The target was a class F sortase from Cohnella, possibly a single domain of it: MNNRTFDSTDAADIDIIHQPLAVRAPKKTTDPKGIVPARIYIPAIDLHADVHTVSVTENGQMDVPKDDKTVGYLLNGVYPGAIGNAVMDGHYDNYKGAAVFFDLKRLRQGDRVIVKNKNGATIEFAVESVRSYRTADAPIAAIFGKTDEARLNLITCSGKYSRSKQEHQERLVVYAKRLA

The starting minibinder was: QYIDFMDAVEDPEMRKQLVELKKKGASNEEIMEFLKSKNVVIPAQFKPAMLKYLLKVLKKEMEKEEKQ

A model of the two together, with the target as the first chain:
Amino acid sequence: MNNRTFDSTDAADIDIIHQPLAVRAPKKTTDPKGIVPARIYIPAIDLHADVHTVSVTENGQMDVPKDDKTVGYLLNGVYPGAIGNAVMDGHYDNYKGAAVFFDLKRLRQGDRVIVKNKNGATIEFAVESVRSYRTADAPIAAIFGKTDEARLNLITCSGKYSRSKQEHQERLVVYAKRLA
Amino acid sequence: QYIDFMDAVEDPEMRKQLVELKKKGASNEEIMEFLKSKNVVIPAQFKPAMLKYLLKVLKKEMEKEEKQ
């Protein structure tokens, strides 16, 4: 079953409104209360990983982290916890076996996803759904588009080279929504 | 410096420029080079899906203009 595509409200990168300016209060816009992610923990699958901002390559593309045990945060997205779709990615497997996001496929609705910053501040999400797509059919608007909810999407990045164009090369997406 | 893909696709001025490129017969490669020249970020693992999404958006926009 394909996920529905939604256009929704604004996504927020960081909360620059709280800058200490000569003006008394920050501008009243969407108040993003996300965190800069440093670690992720998913109890149901015993996943513990560092979160690194993935860099932009010379050709303007973002990559998945080269380390198969590290989760990548897509910086030009919404910070986890803010209104919008925050996006993280990670490898599914490689020549050595399972990688950091191998067990995302075992997650079910209600499983907790816990994100922490460097200082230990935490935001918790609950898995809403888990979906698989062929790589070209991943629903871009659902994953990256605007939403009025604070969401976190976890995405596998296949470590398998596929020059055969097999139907098996897929992207698995875990859709999660912030708990209070 | 860099522009999020969804922000670029939803930007009216960017959309206008992309539609003009498509009307002039720009290839998929030329469209991707245009986005790169504007510092639009496209995560590598989503490039095929993002291009497919963009082309659908542009097709709908061009059809809407033709019906006006």

All structures and binding outcomes here came from prediction, and none was measured.

The first design carried E10Y+P43F+A44T, and the modelled interface improved. In a binder loop, Pro43 had rested against the target's Leu74 and Phe144, and the larger Phe43 also reached Met62, Asp63 and Asp89. Binder Thr44 kept alanine's backbone pairing with target Met62, touched Gln61, and added hydrogen bonds to Asp63 and the Met62 backbone, as its hydroxyl group allows. In the binder's first helix, Tyr10 gave up glutamate's salt bridge to target Lys146, which paired with binder Asp7 instead. The loop contacts were a plausible source of the gain, but no mutation was tested alone. All three were carried forward in this design, which became the incumbent.

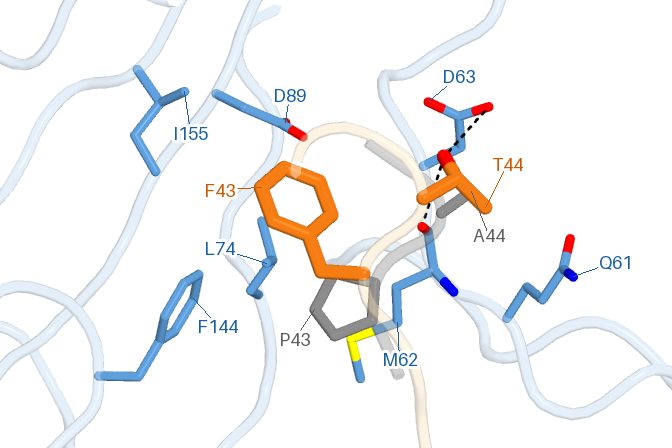
P43F+A44T beside target Gln61, Met62, Asp63, Leu74 and Phe144, with old side chains in gray, new ones in orange and target residues in blue. The close-ups each come from a single predicted structure, whose polar contacts are dashed; the text counts only contacts that most of the models share.

Q45Y, in the same loop, was expected to hurt. The binder's glutamine side chain had hydrogen-bonded to target Asp63 and Arg171. Tyrosine lost those bonds, although it bonded to the backbone of target Gly90 and lay against a broad patch including Val64, Ile155 and Cys157. The extra packing apparently could not replace well-matched polar partners, and Gln45 stayed.

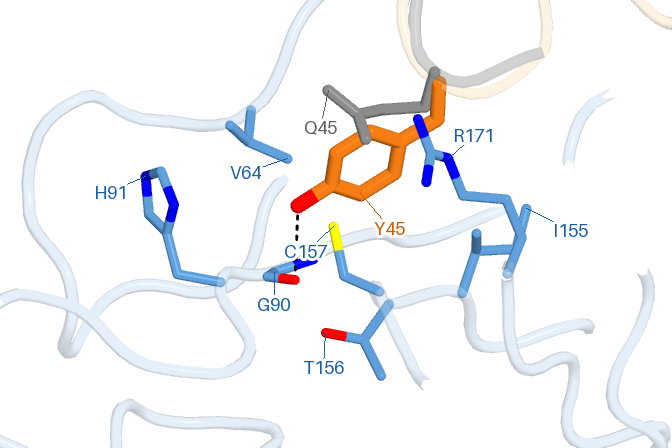
Q45Y among target Val64, Gly90, Ile155, Cys157 and Arg171.

With A49W, the modelled interface deteriorated sharply. Ala49, in the binder's fourth helix, had sat against target Ala136, Ala138 and Ile140. The tryptophan design could not be placed reliably on the target, so there were no new contacts to interpret. A space suited to a methyl group probably had no room for an indole ring, and the incumbent was kept.

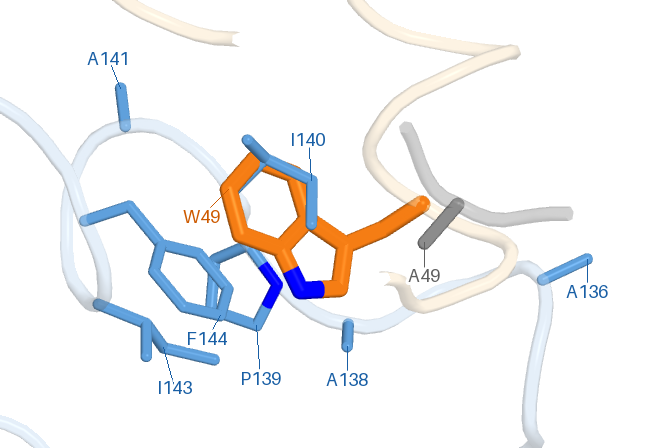
A49W overlaid on the incumbent's pose, near target Ala136, Ala138 and Ile140.

F43W left the modelled interface about as good as before. The binder's tryptophan retained the contacts with target Met62, Leu74, Asp89 and Phe144, and exchanged Asp63 for Val87. Nearby, binder Gln45 traded its hydrogen bond to target Asp63 for one to the Cys157 backbone, and binder Val41 came away from target Met62. This largely hydrophobic patch seemed to accept a bigger ring without rewarding it, so Phe43 remained.

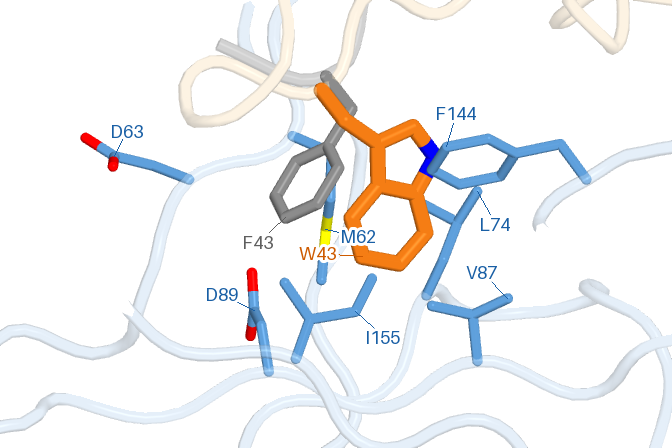
F43W with target Met62, Leu74, Val87, Asp89 and Phe144.

The loop mutation V40A was expected to hurt badly. Binder Val40 had only grazed target Gly60, yet the alanine design had no dependable binding arrangement and was set aside. The contacts did not explain this. One possibility is that the branched valine helped hold the binder's own loop in shape.

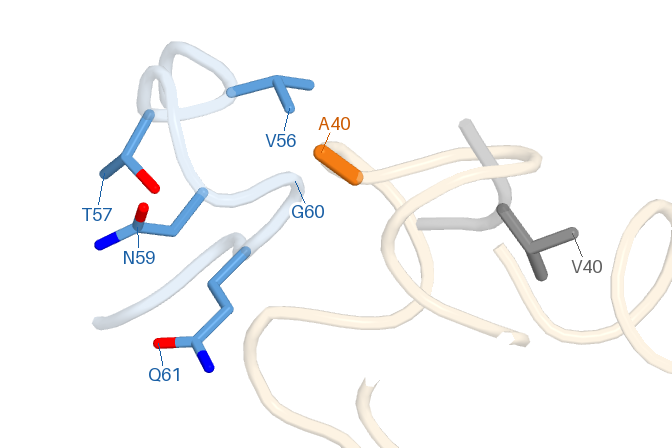
V40A superimposed on the incumbent's pose, beside target Val56, Asn59 and Gly60.

Under Q45D, the modelled interface deteriorated. The binder's aspartate formed a salt bridge with target Arg171 and touched Cys157, but lost glutamine's hydrogen bond to Asp63. The backbone bond between binder Ile42 and target Gly60 also disappeared. Glutamine can both donate and accept hydrogen bonds, which may suit a site between an acid and a base better than a shorter, negatively charged group does. The incumbent stood.

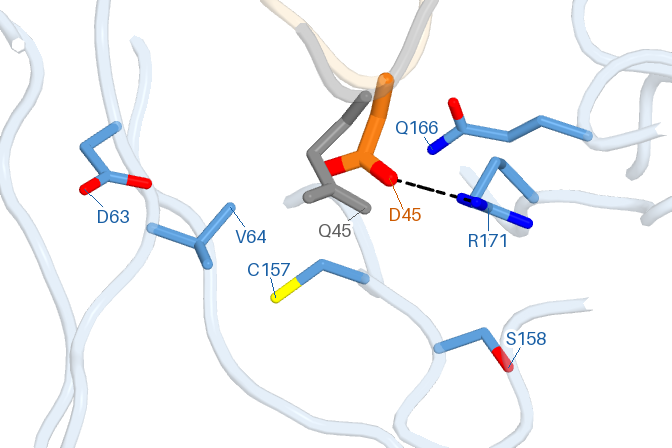
Q45D near target Asp63, Cys157, Ser158 and Arg171.

A49E was expected to hurt considerably. The binder's glutamate still met target Ala136 and Ile140, but touched Thr135 in place of Ala138, and the binder shifted on the target. Far along the chain, binder Phe5 lost target Ile140, and binder Tyr2 lost target Thr57 and Gly60. A long, charged side chain probably could not fit where alanine had, so the disturbance spread. Ala49 was retained.

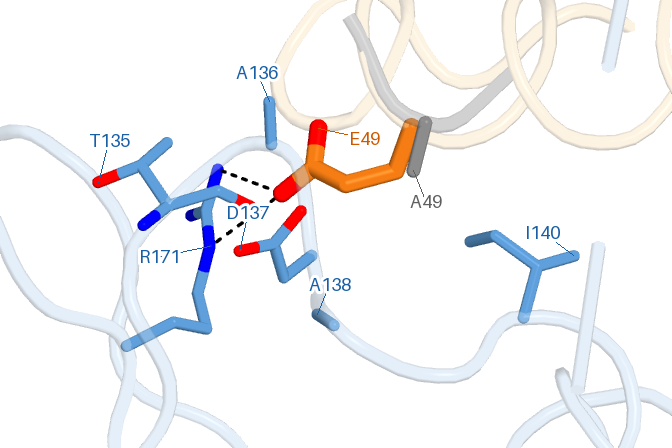
A49E alongside target Thr135, Ala136, Ala138 and Ile140.

With F46L, the modelled interface improved. Phe46, in the binder loop, had contacted target Ala138, Ile140, Ile143, Phe144, Ile155 and Arg171. Leucine kept these except for Ile143 and Ile155, and the salt bridge from binder Asp7 to target Lys146 was lost as well. The contacts alone therefore did not account for the gain. Perhaps a smaller, still hydrophobic side chain let the loop settle with less strain. This design became the incumbent.

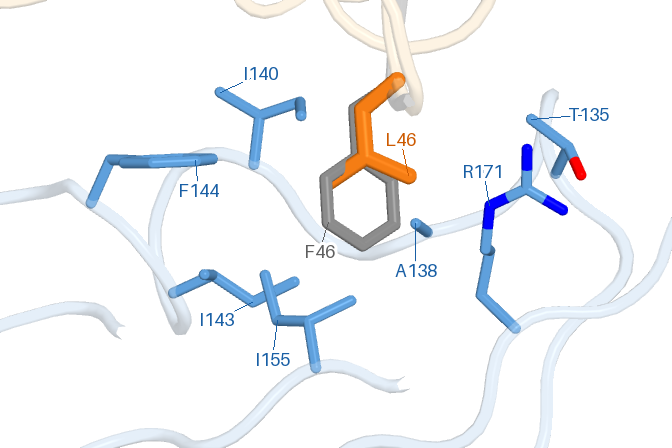
F46L among target Ala138, Ile140, Ile143, Phe144, Ile155 and Arg171.

D4P, in the loop before the binder's first helix, was expected to help. Aspartate had made only glancing contact with target Asn76, whereas proline settled against it, while binder Tyr2 lost its contact with target Gly60. Proline restricts the backbone and often suits the start of a helix, so it may have steadied this segment as well as adding packing. Pro4 was carried forward in the new incumbent.

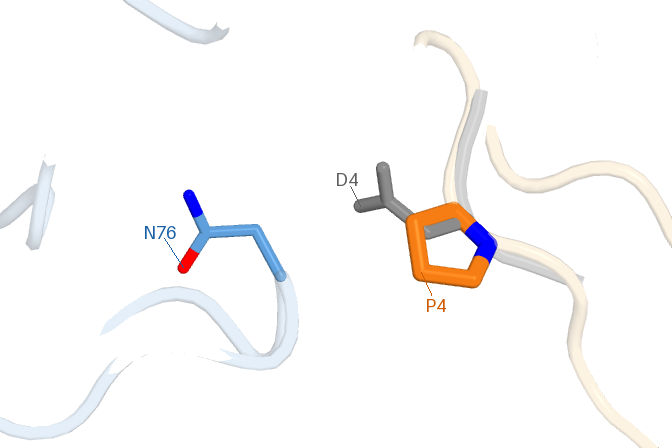
D4P next to target Asn76.

The combination I42N+P48T+A49G made the modelled interface deteriorate severely. The backbone of binder Ile42 had paired with target Gly60 and Met62. Binder Pro48 and Ala49 had seated the fourth helix on the target loop around Thr135 and Ala136, with a backbone hydrogen bond from Ala49 to Thr135. No trustworthy placement emerged for the new design, and it was dropped. Lost packing or a looser backbone could have contributed, but the effect could not be assigned to any one mutation.

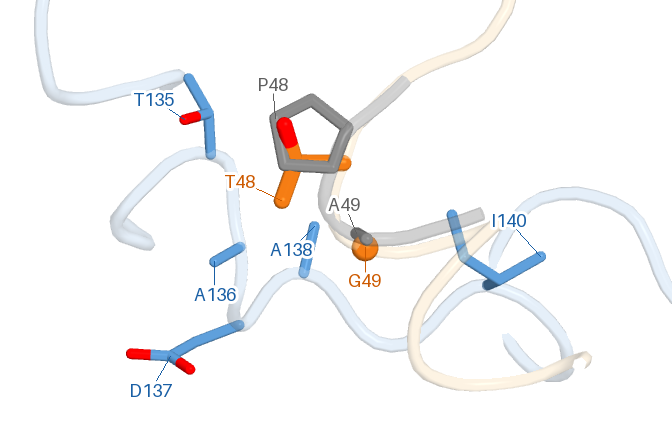
P48T+A49G laid over the incumbent's pose, with target Thr135, Ala136, Ala138 and Ile140.

I42T was expected to hurt greatly. Where binder Ile42 had bonded to target Gly60 and Met62, threonine left the prediction without a reliable complex. Those bonds used backbone atoms that threonine also has, so they did not explain the loss. The hydrophobic isoleucine side chain may have positioned the loop for that pairing, and it was kept.

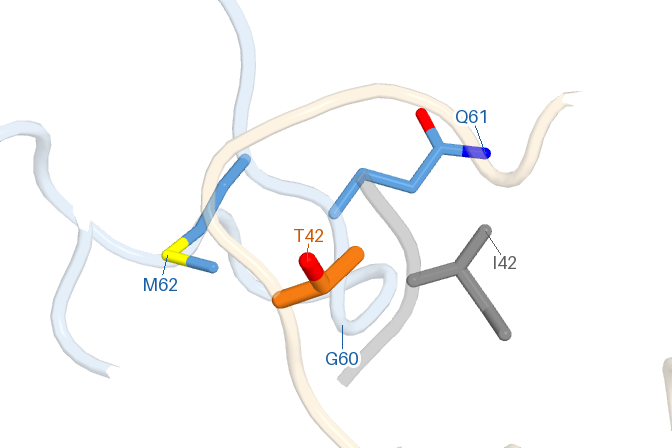
I42T mapped onto the incumbent's pose, beside target Gly60, Gln61 and Met62.

When L46F restored the original phenylalanine, the modelled interface deteriorated. The ring regained target Ile143 and Ile155, and binder Tyr10 gained a bond to the backbone of target Lys146. However, binder Gln45 lost its hydrogen bond to the backbone of target Ser158, and binder Ala49 lost its backbone bond to target Thr135. This suggested that the bulkier residue made its extra contacts at its neighbours' expense. Leucine, now favored both with and without Pro4, stayed.

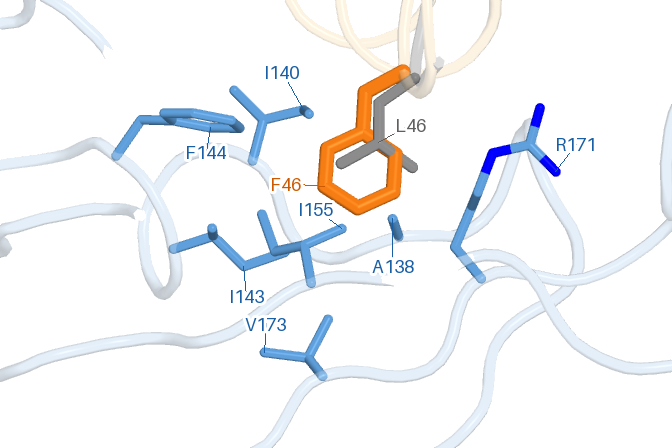
L46F surrounded by target Ala138, Ile140, Ile143, Phe144 and Ile155.

I42L+L46V+M50Q was expected to hurt severely. In the incumbent, binder Ile42 had paired with the target backbone, while Leu46 and the fourth helix's Met50 both covered target Ile140 and Phe144. The mutated binder could not be positioned with any certainty and was not retained. Shortening one hydrophobic side chain and making another polar might have spoiled that cover, but this design could not separate those effects from the change at position 42.

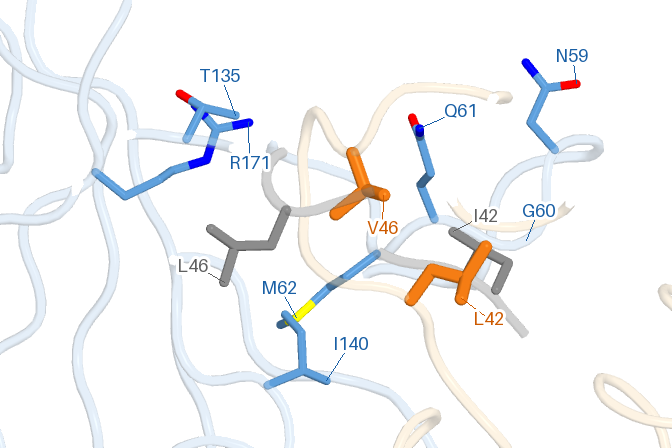
I42L+L46V with target Gly60, Met62, Thr135, Ile140 and Arg171.

With I42L alone, the modelled interface deteriorated steeply. No credible arrangement replaced the one in which binder Ile42 had paired with target Gly60 and Met62. This mutation was thus enough to cause a loss like the preceding one, leaving L46V and M50Q unjudged. Leucine keeps isoleucine's size and greasiness, while threonine keeps its branching next to the backbone. Since neither served, the position probably needed both properties, and Ile42 remained.

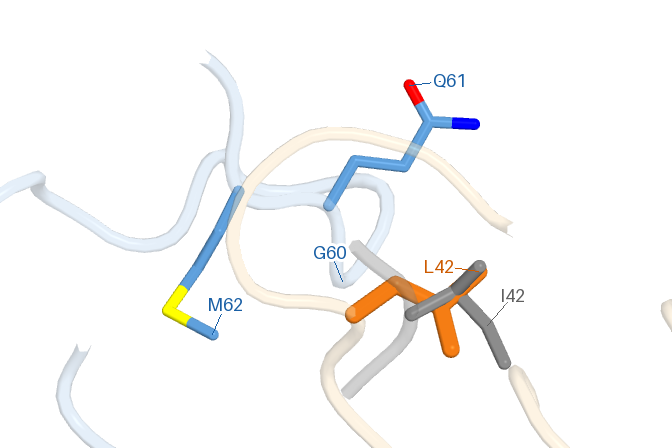
I42L overlaid on the incumbent's pose, near target Gly60, Gln61 and Met62.

A49S was expected to hurt a great deal. Binder Ala49 had bonded to the backbone of target Thr135 and nestled against Ala136, Ala138 and Ile140, but the serine design gave no reliable complex. Serine adds only a hydroxyl group, which suggested a site too tight or too nonpolar even for that. The incumbent was unchanged.

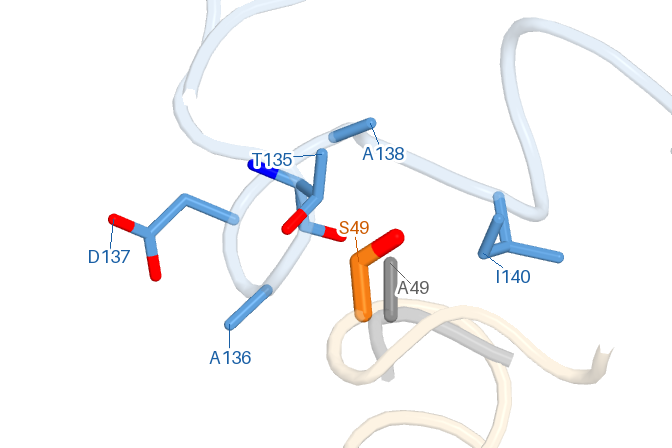
A49S superimposed on the incumbent's pose, beside target Thr135, Ala136, Ala138 and Ile140.

The best design overall carried D4P+E10Y+P43F+A44T+F46L. Its modelled interface was greatly improved over the start and was predicted with confidence. Its sequence was: QYIPFMDAVYDPEMRKQLVELKKKGASNEEIMEFLKSKNVVIFTQLKPAMLKYLLKVLKKEMEKEEKQ

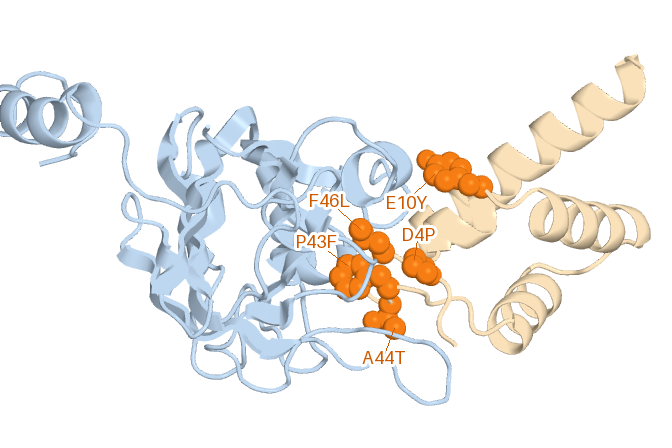
The whole final complex, with the target in pale blue, the binder in pale orange and side chains that differ from the start as orange spheres.

Taken together, the predictions favored a binder built around the loop at positions 40 to 46 and the helix after it. The backbones of binder Ile42 and Thr44 paired with the target's Gly60 to Met62 stretch, and threonine's hydroxyl offered further hydrogen bonding. Position 43 suited an aromatic ring against target Leu74 and Phe144, with phenylalanine and tryptophan about equal. Position 45 favored glutamine, bridging target Asp63 and Arg171, over tyrosine or aspartate. Position 46 favored leucine over phenylalanine against target Ile140 and Phe144.

That hydrophobic target surface also received binder Phe5, Met6, Met50 and Tyr53, with a salt bridge from binder Lys52 to target Asp137 at its edge, although none of these was tested alone. Proline was preferred at binder position 4, against target Asn76. The changes the predictions most strongly disfavored were putting a larger or more polar residue in place of binder Ala49, replacing Ile42 even with a close relative, and trimming Val40 to alanine. Across these designs, they favored side chains that fitted closely and preserved neighbouring hydrogen bonds over those that simply touched more of the target.